Researcher: The target is an addiction module antidote protein of the HigA family from Gammaproteobacteria, possibly just one domain of it, and the binder is a nanobody.

Target: MAMYNPPHPGEVIKEDILKPLGLSVAEAAQHLGVNKEILFHLLNEECALTPEMAYRLSLVFKPSSESWLRQQAAYDIWQIKQHASEIHVIPLNKYAHLNLKQPSHELRHG

Starting design: QVQLVESGGGLVQVGGSLRLSCVVSGSTSNAYIIGWYRQAPGKRREMVADISDIGKTKYAGSVKGRFTISRDNAKKTSYLQMNNVKPEDTGVYYCRLLGFNSYWGQGTQVTVSS

The predicted pose of the binder on its target:
Amino acid sequence: MAMYNPPHPGEVIKEDILKPLGLSVAEAAQHLGVNKEILFHLLNEECALTPEMAYRLSLVFKPSSESWLRQQAAYDIWQIKQHASEIHVIPLNKYAHLNLKQPSHELRHG
Amino acid sequence: QVQLVESGGGLVQVGGSLRLSCVVSGSTSNAYIIGWYRQAPGKRREMVADISDIGKTKYAGSVKGRFTISRDNAKKTSYLQMNNVKPEDTGVYYCRLLGFNSYWGQGTQVTVSS
Repeated sequence: MAMYNPPHPGEVIKEDILKPLGLSVAEAAQHLGVNKEILFHLLNEECALTPEMAYRLSLVFKPSSESWLRQQAAYDIWQIKQHASEIHVIPLNKYAHLNLKQPSHELRHG
Repeated sequence: QVQLVESGGGLVQVGGSLRLSCVVSGSTSNAYIIGWYRQAPGKRREMVADISDIGKTKYAGSVKGRFTISRDNAKKTSYLQMNNVKPEDTGVYYCRLLGFNSYWGQGTQVTVSS
């Protein structure tokens, strides 16, 4: 099944990493080598998880940087779908016979 | 090296409008939040507005409804539109880039004359 309403990566970090490890925002920022203020914004879902943050997370904690980026992409696509009526495209009807495969990986549910 | 250059400051009459620009140059792959701060003589620097890479905005109560922050990620530029300015808006306005590191511009003076 397709992922429905996936959580923002900030929620995943907070619930799956910081809370189980008993880490404060300040302690996590120290381990990640980032300003605690920007980490706080990420955890409050006020900014996106970038490739460099994903890589830092993978070095300090176990999930791969690719896993984090897939989570961010799934969240972004879901947010875009909530405003689909504002997106206007011109479909290629004469190419409707093409069988374009979907990616076959699973994403974390929100 | 990340550098921030503010422009658009100057003299503006009470009730008038002014638009500040902040151009970011250098490597900015981690520029998540661009903000505007101001410092009046004898006061500490205070946040005016900021905007995240996903378009989320925050404003100081004293400017809400009068100022609008925006950003153009393609041009690496943030704008602060200052409408209905008041004498208390006088000060040096600083652009801030908050990512893994924090960077400040050198500031641009805004003076509101009565």

With residues numbered sequentially along each chain, how does the nanobody sit?

Modeller: All the structures and outcomes here come from computation, not from experiment. In CDR1, Y32 rests on target I38, C47 and T50, and I33 on target I38 and H41. CDR2 follows a target loop, where binder S52 and D53 hydrogen-bond to the backbone of E46 and A48. In CDR3, L98 and F100 cover target residues including V34, I38 and M53. Salt bridges join binder K58 to target E46 and binder R96 to target E37.

Researcher: What do N30S, Y32M and F100P do together?

Modeller: The variant is predicted to bind more tightly and becomes the working design. S30 settles against target T50. M32 gives up a hydrogen bond to T50 but reaches target M53, while P100 loses target R56 and keeps the backbone bond to target N35. Flexible methionine may fit this hydrophobic patch better, though the trial cannot apportion credit.

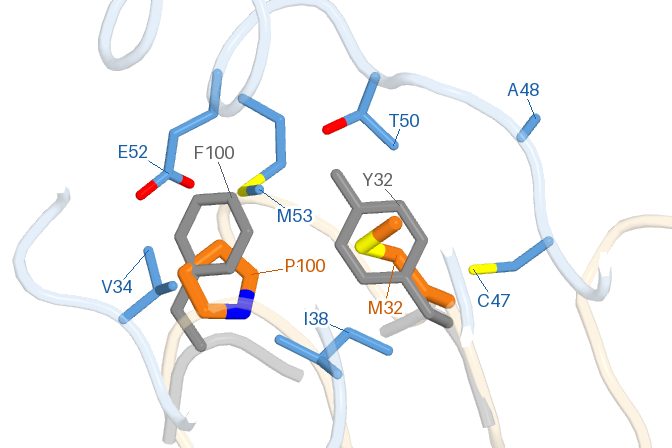
F100P and Y32M near target V34, I38, T50 and M53, with old side chains gray, new ones orange and target residues blue. The close-ups each come from a single predicted structure, whose polar contacts are dashed; the text follows the consensus of the predictions, so the two can differ.

Researcher: Next come S30Y, S52V and G99M.

Modeller: Predicted binding is greatly reduced, and no reliable pose emerges. All three add bulk, and valine removes the hydroxyl from a position that bonds to the target E46 backbone. Any of them could be responsible.

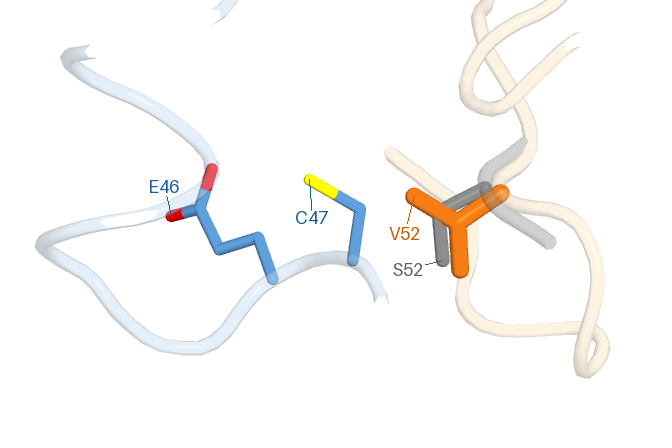
S52V overlaid on the earlier pose, beside target E46 and C47.

Researcher: How about I33Q with K58R?

Modeller: That is a much poorer predicted binder, with no trustworthy placement. Glutamine puts a polar amide where isoleucine lay against target I38 and H41. I suspect that more than arginine, which keeps the charge facing target E46, but neither is tested alone.

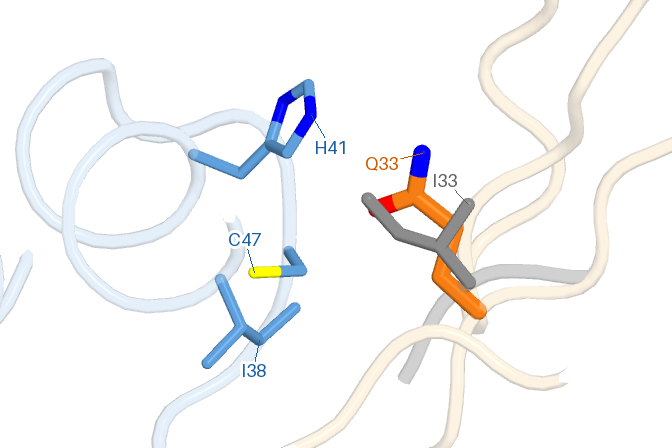
I33Q overlaid on the earlier pose, near target I38, H41 and C47.

Researcher: And D53N alone?

Modeller: It is expected to enhance affinity, so it is carried forward. Asparagine keeps the backbone bond to target A48, although its contact with target C47 goes, as does M32's with target M53. Shedding a negative charge beside the backbone of an acidic loop may be the advantage.

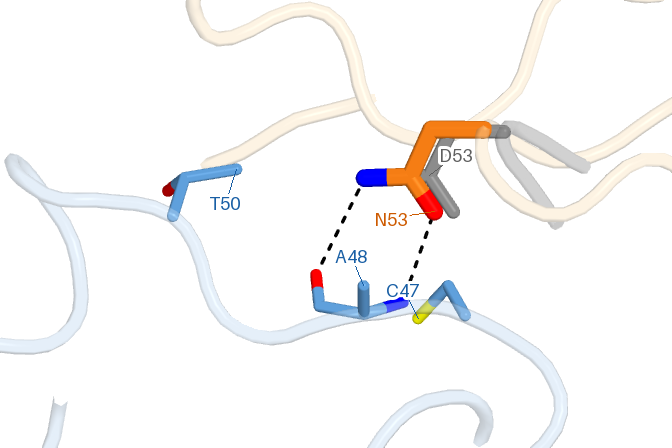
D53N beside target C47, A48 and T50.

Researcher: What happens with M32A, L98H and P100E?

Modeller: They are predicted to destabilize the complex severely, leaving its arrangement uncertain. Three nonpolar contacts change at once: alanine shortens the side chain on target I38 and L42, histidine adds polarity beside I38, and glutamate brings negative charge toward target E52.

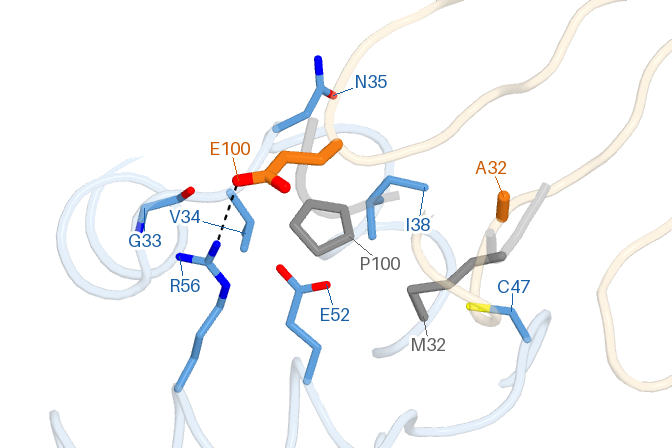
P100E and M32A near target V34, N35, I38 and E52.

Researcher: What about the single swap S52D?

Modeller: The variant is predicted to bind far more weakly and has no dependable pose. Serine bonds to the target E46 backbone and touches C47. Aspartate is larger, cannot normally donate a hydrogen bond and would bring its charge close to that glutamate, all plausible costs.

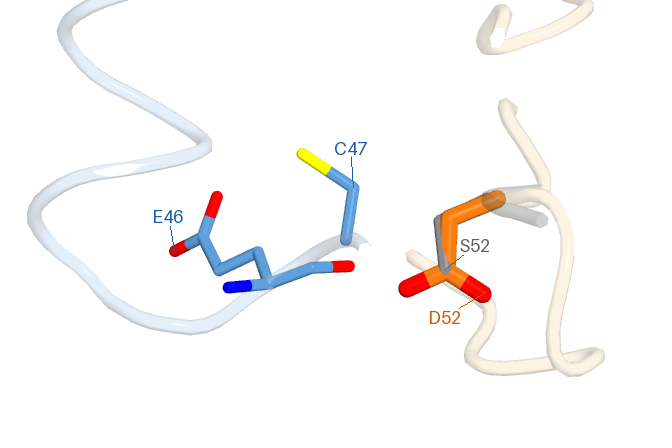
S52D overlaid on the earlier pose, next to target E46 and C47.

Researcher: Suppose the swaps are S52T, R96K and G99Y.

Modeller: Predicted binding drops sharply, with no convincing pose. Threonine keeps the hydroxyl but adds a methyl by target E46 and C47, lysine shortens the reach to target E37, and tyrosine replaces a glycine that grazes target N35 and I38. Crowding is possible, but its source is unresolved.

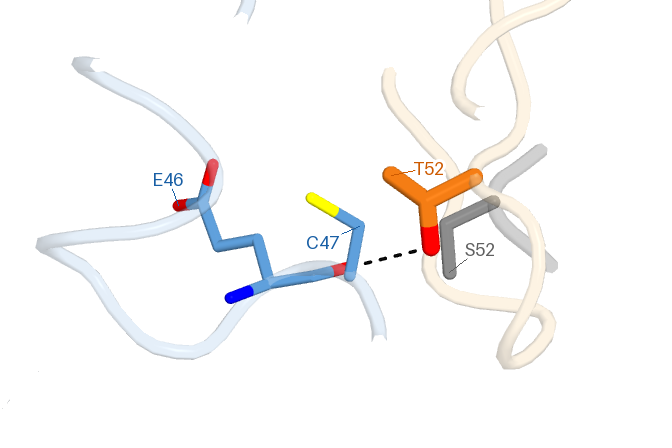
S52T with target E46 and C47.

Researcher: What of D50W and R96H?

Modeller: This pair gives a better predicted binder, and both join the working design. D50 had no consistent contact, whereas W50 lies against target H41 and E46. H96 only brushes target E37, so that salt bridge goes, along with the one from binder K58 to E46. The broad tryptophan surface, and one less acid near E46, may outweigh both losses.

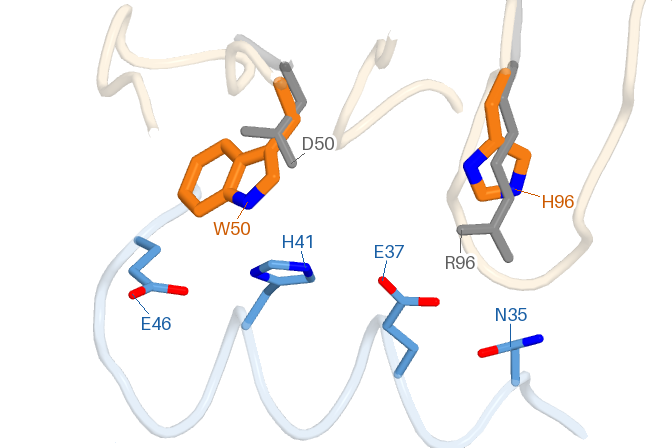
D50W and R96H near target E37, H41 and E46.

Researcher: How do M32I, N53M and L98Y fare?

Modeller: They are expected to reduce affinity greatly, and the binder cannot be placed reliably. Isoleucine changes the shape against target I38, methionine lacks the amide for bonding to target A48, and tyrosine is bulkier than the leucine beside target N35 and E37. Their effects cannot be separated.

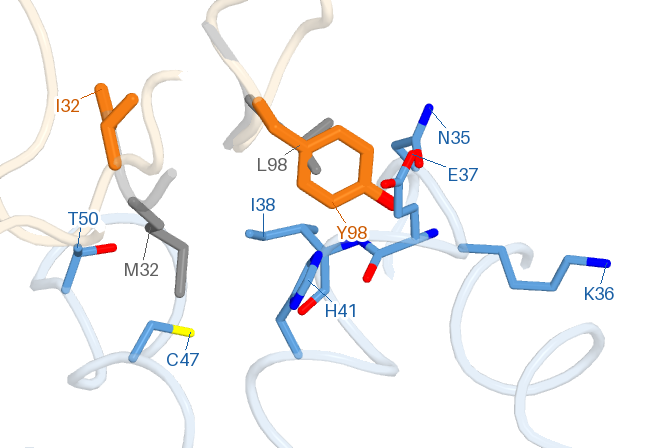
L98Y and M32I overlaid on the earlier pose, near target N35, E37, I38 and C47.

Researcher: And G99P?

Modeller: Predicted binding is much reduced. Proline still skims target I38 but leaves N35, and binder P100 gains target R56. Those small changes hardly explain it; two consecutive prolines may constrain CDR3 unfavorably.

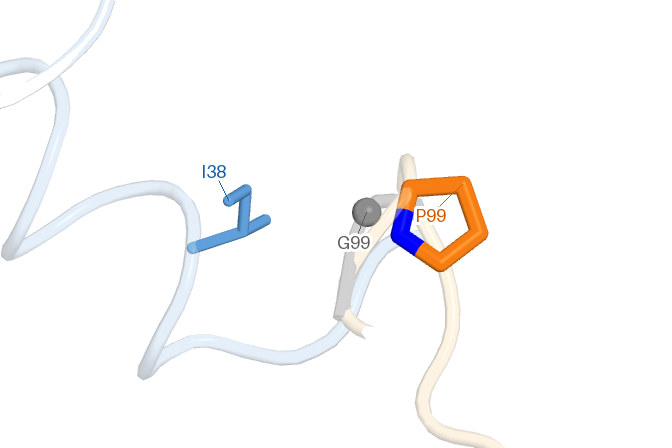
G99P beside target I38.

Researcher: What does M32F do?

Modeller: It makes a far poorer predicted binder. Phenylalanine meets the same target residues, I38, C47, T50 and M53, while binder L98 loses target N35. A rigid ring may fit less comfortably than methionine's flexible chain and shift its neighbors.

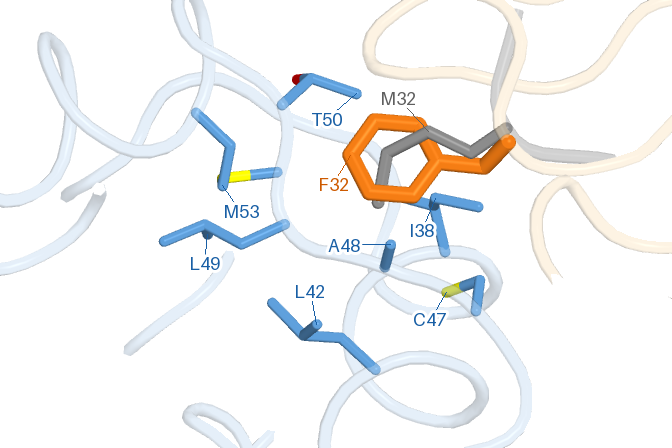
M32F among target I38, C47, T50 and M53.

Researcher: What about N53E?

Modeller: That swap is predicted to destabilize the complex substantially. Glutamate retains a backbone bond to target A48 but no longer nestles against that residue. It is longer and restores the negative charge, so this fits the earlier preference for asparagine over aspartate.

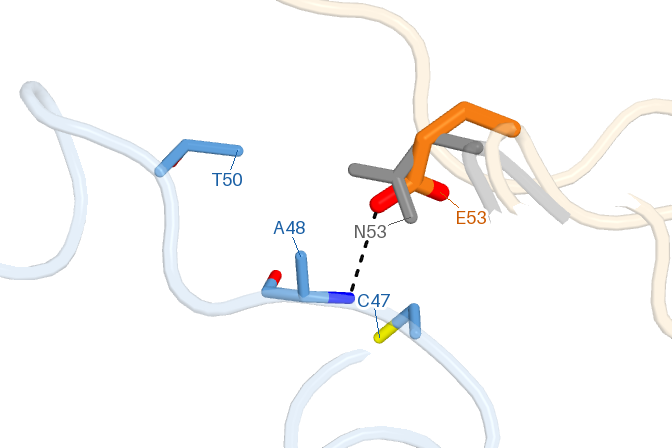
N53E near target C47, A48 and T50.

Researcher: And M32Y, which restores the starting residue?

Modeller: The variant is predicted to bind much more weakly. Tyrosine keeps methionine's partners and adds hydrogen bonds to target T50, including its backbone. Binder N53 gains target C47, while binder P100 loses target E52. As with phenylalanine, the ring seems a poor fit, and extra hydrogen bonds do not compensate.

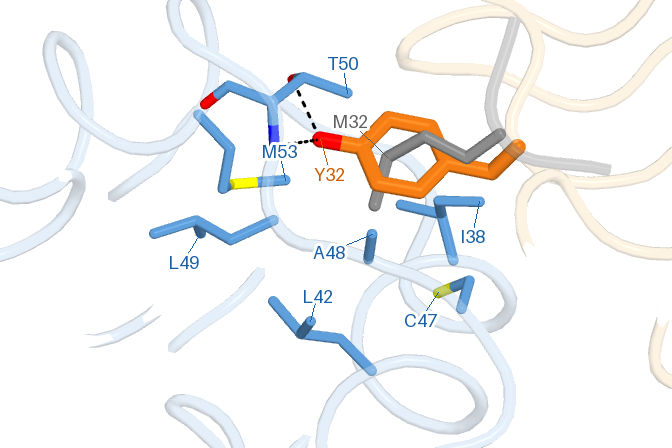
M32Y among target I38, C47, T50 and M53.

Researcher: How does S30R compare?

Modeller: Predicted binding is essentially unchanged, so serine stays. In this background neither residue holds a lasting contact with the target, which probably explains the tolerance.

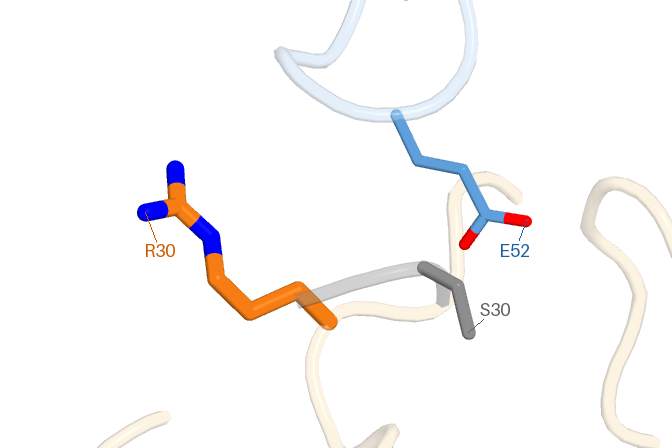
S30R with target E52.

Researcher: Take M32Y, N53D and G99D together.

Modeller: Predicted binding falls steeply, and no credible pose remains. Tyrosine at 32 and aspartate at 53 have each already compared unfavorably with the current residues. D99 adds another acid near an acidic surface, though its own share is unknown.

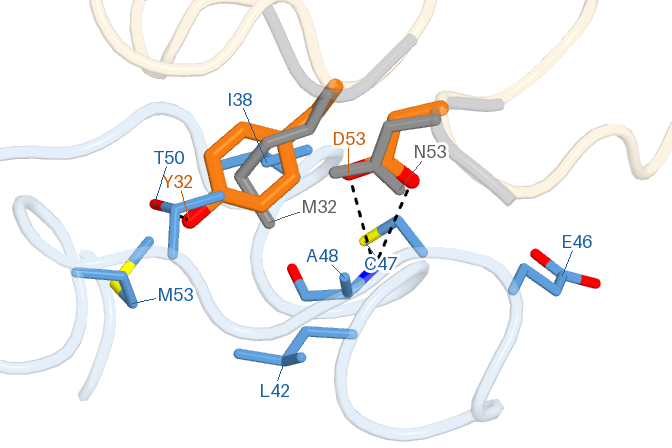
M32Y and N53D near target I38, C47, A48 and T50.

Researcher: What about S30T, I54L and P100Y?

Modeller: The result is a poorer predicted binder. T30 stays clear of the target, and L54 keeps target C47 and A48 but loses E46. Y100 adds target R56, and binder K56 gains a backbone bond to target E45. The altered fit at 54 or the ring at 100 might outweigh those gains.

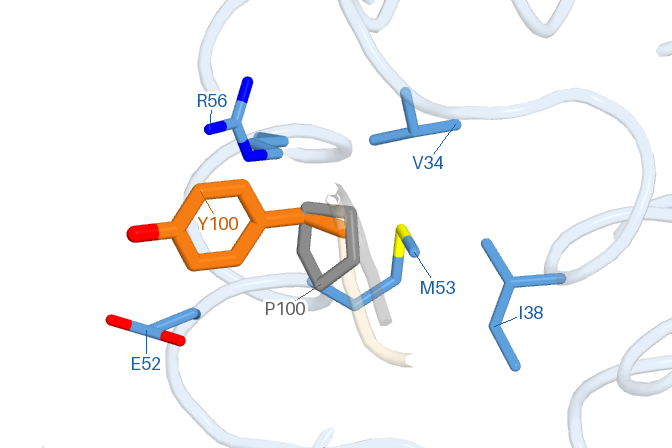
P100Y near target V34, E52 and R56.

Researcher: And G99K?

Modeller: Predicted binding is improved, and K99 enters the working design. The lysine trades glycine's faint contacts with target N35 and I38 for a faint one with target E52. Binder P100 loses its backbone bond to N35 but gains target I38 and M53, and M32 reaches target L42. The benefit may come from this repacking, perhaps helped by positive charge near E52, though no salt bridge appears.

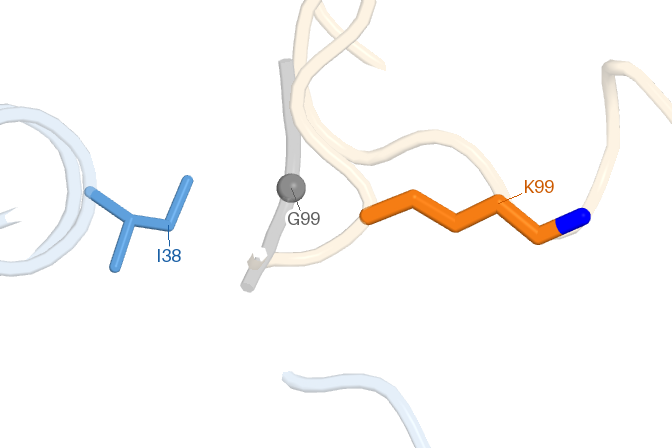
G99K beside target I38.

Researcher: What do N53I and I54Q give?

Modeller: They are expected to reduce affinity heavily, with no pose to rely on. Isoleucine cannot replace the amide's bond to target A48, and glutamine makes the contact along target E46, C47 and A48 more polar. Either could matter.

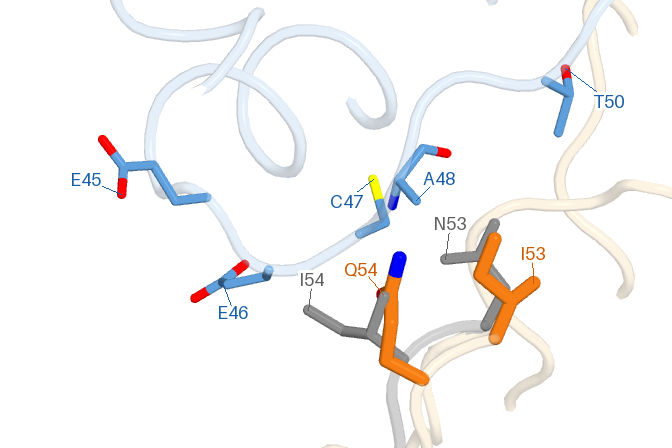
I54Q and N53I overlaid on the earlier pose, along target E46, C47 and A48.

Researcher: And I54G?

Modeller: It is predicted to bind far more weakly. Isoleucine spans target E46, C47 and A48, whereas glycine scarcely reaches A48. Binder M32 picks up C47, but that apparently cannot replace the lost side chain.

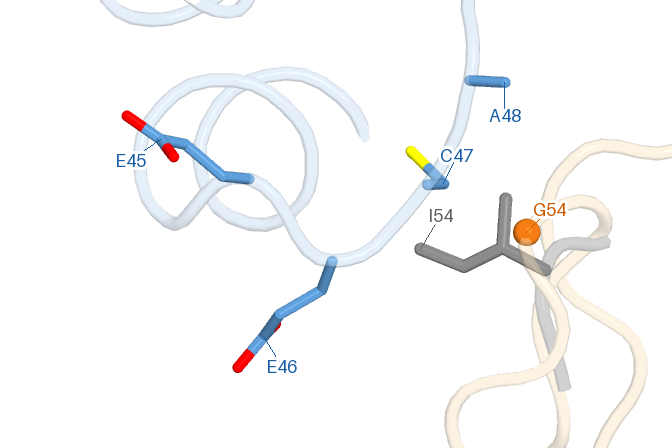
I54G beside target E45, E46, C47 and A48.

Researcher: Which design is best overall?

Modeller: The one carrying N30S, Y32M, D50W, D53N, R96H, G99K and F100P. It is a far better predicted binder than the start, and its interface is modelled with confidence.

Final design: QVQLVESGGGLVQVGGSLRLSCVVSGSTSSAMIIGWYRQAPGKRREMVAWISNIGKTKYAGSVKGRFTISRDNAKKTSYLQMNNVKPEDTGVYYCHLLKPNSYWGQGTQVTVSS

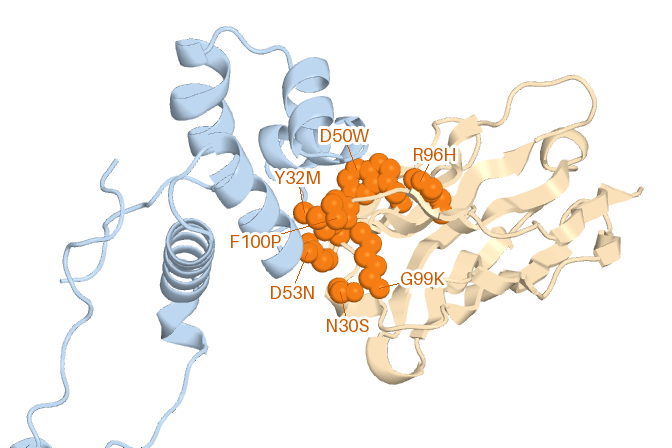
The whole final complex, with the target pale blue, the binder pale orange and side chains that differ from the start as orange spheres.

Researcher: So what does this target want from a binder?

Modeller: The predictions favor nonpolar cover over target V34, I38, L42 and M53, supplied by binder M32, L98 and P100, with methionine clearly preferred to an aromatic ring at 32. Binder I33 and W50 cover target H41, although the evidence for these two, L98 and P100 comes only from combined swaps.

Along the target loop from E46 to A48, they favor small, neutral hydrogen-bonding side chains, binder S52 and N53, beside a hydrophobic I54. Lysine suits binder position 99, position 30 looks tolerant, and the two starting salt bridges appear dispensable once W50 is present. The predictions argue against acids at binder positions 52 and 53, proline at 99 and removing the side chain at 54.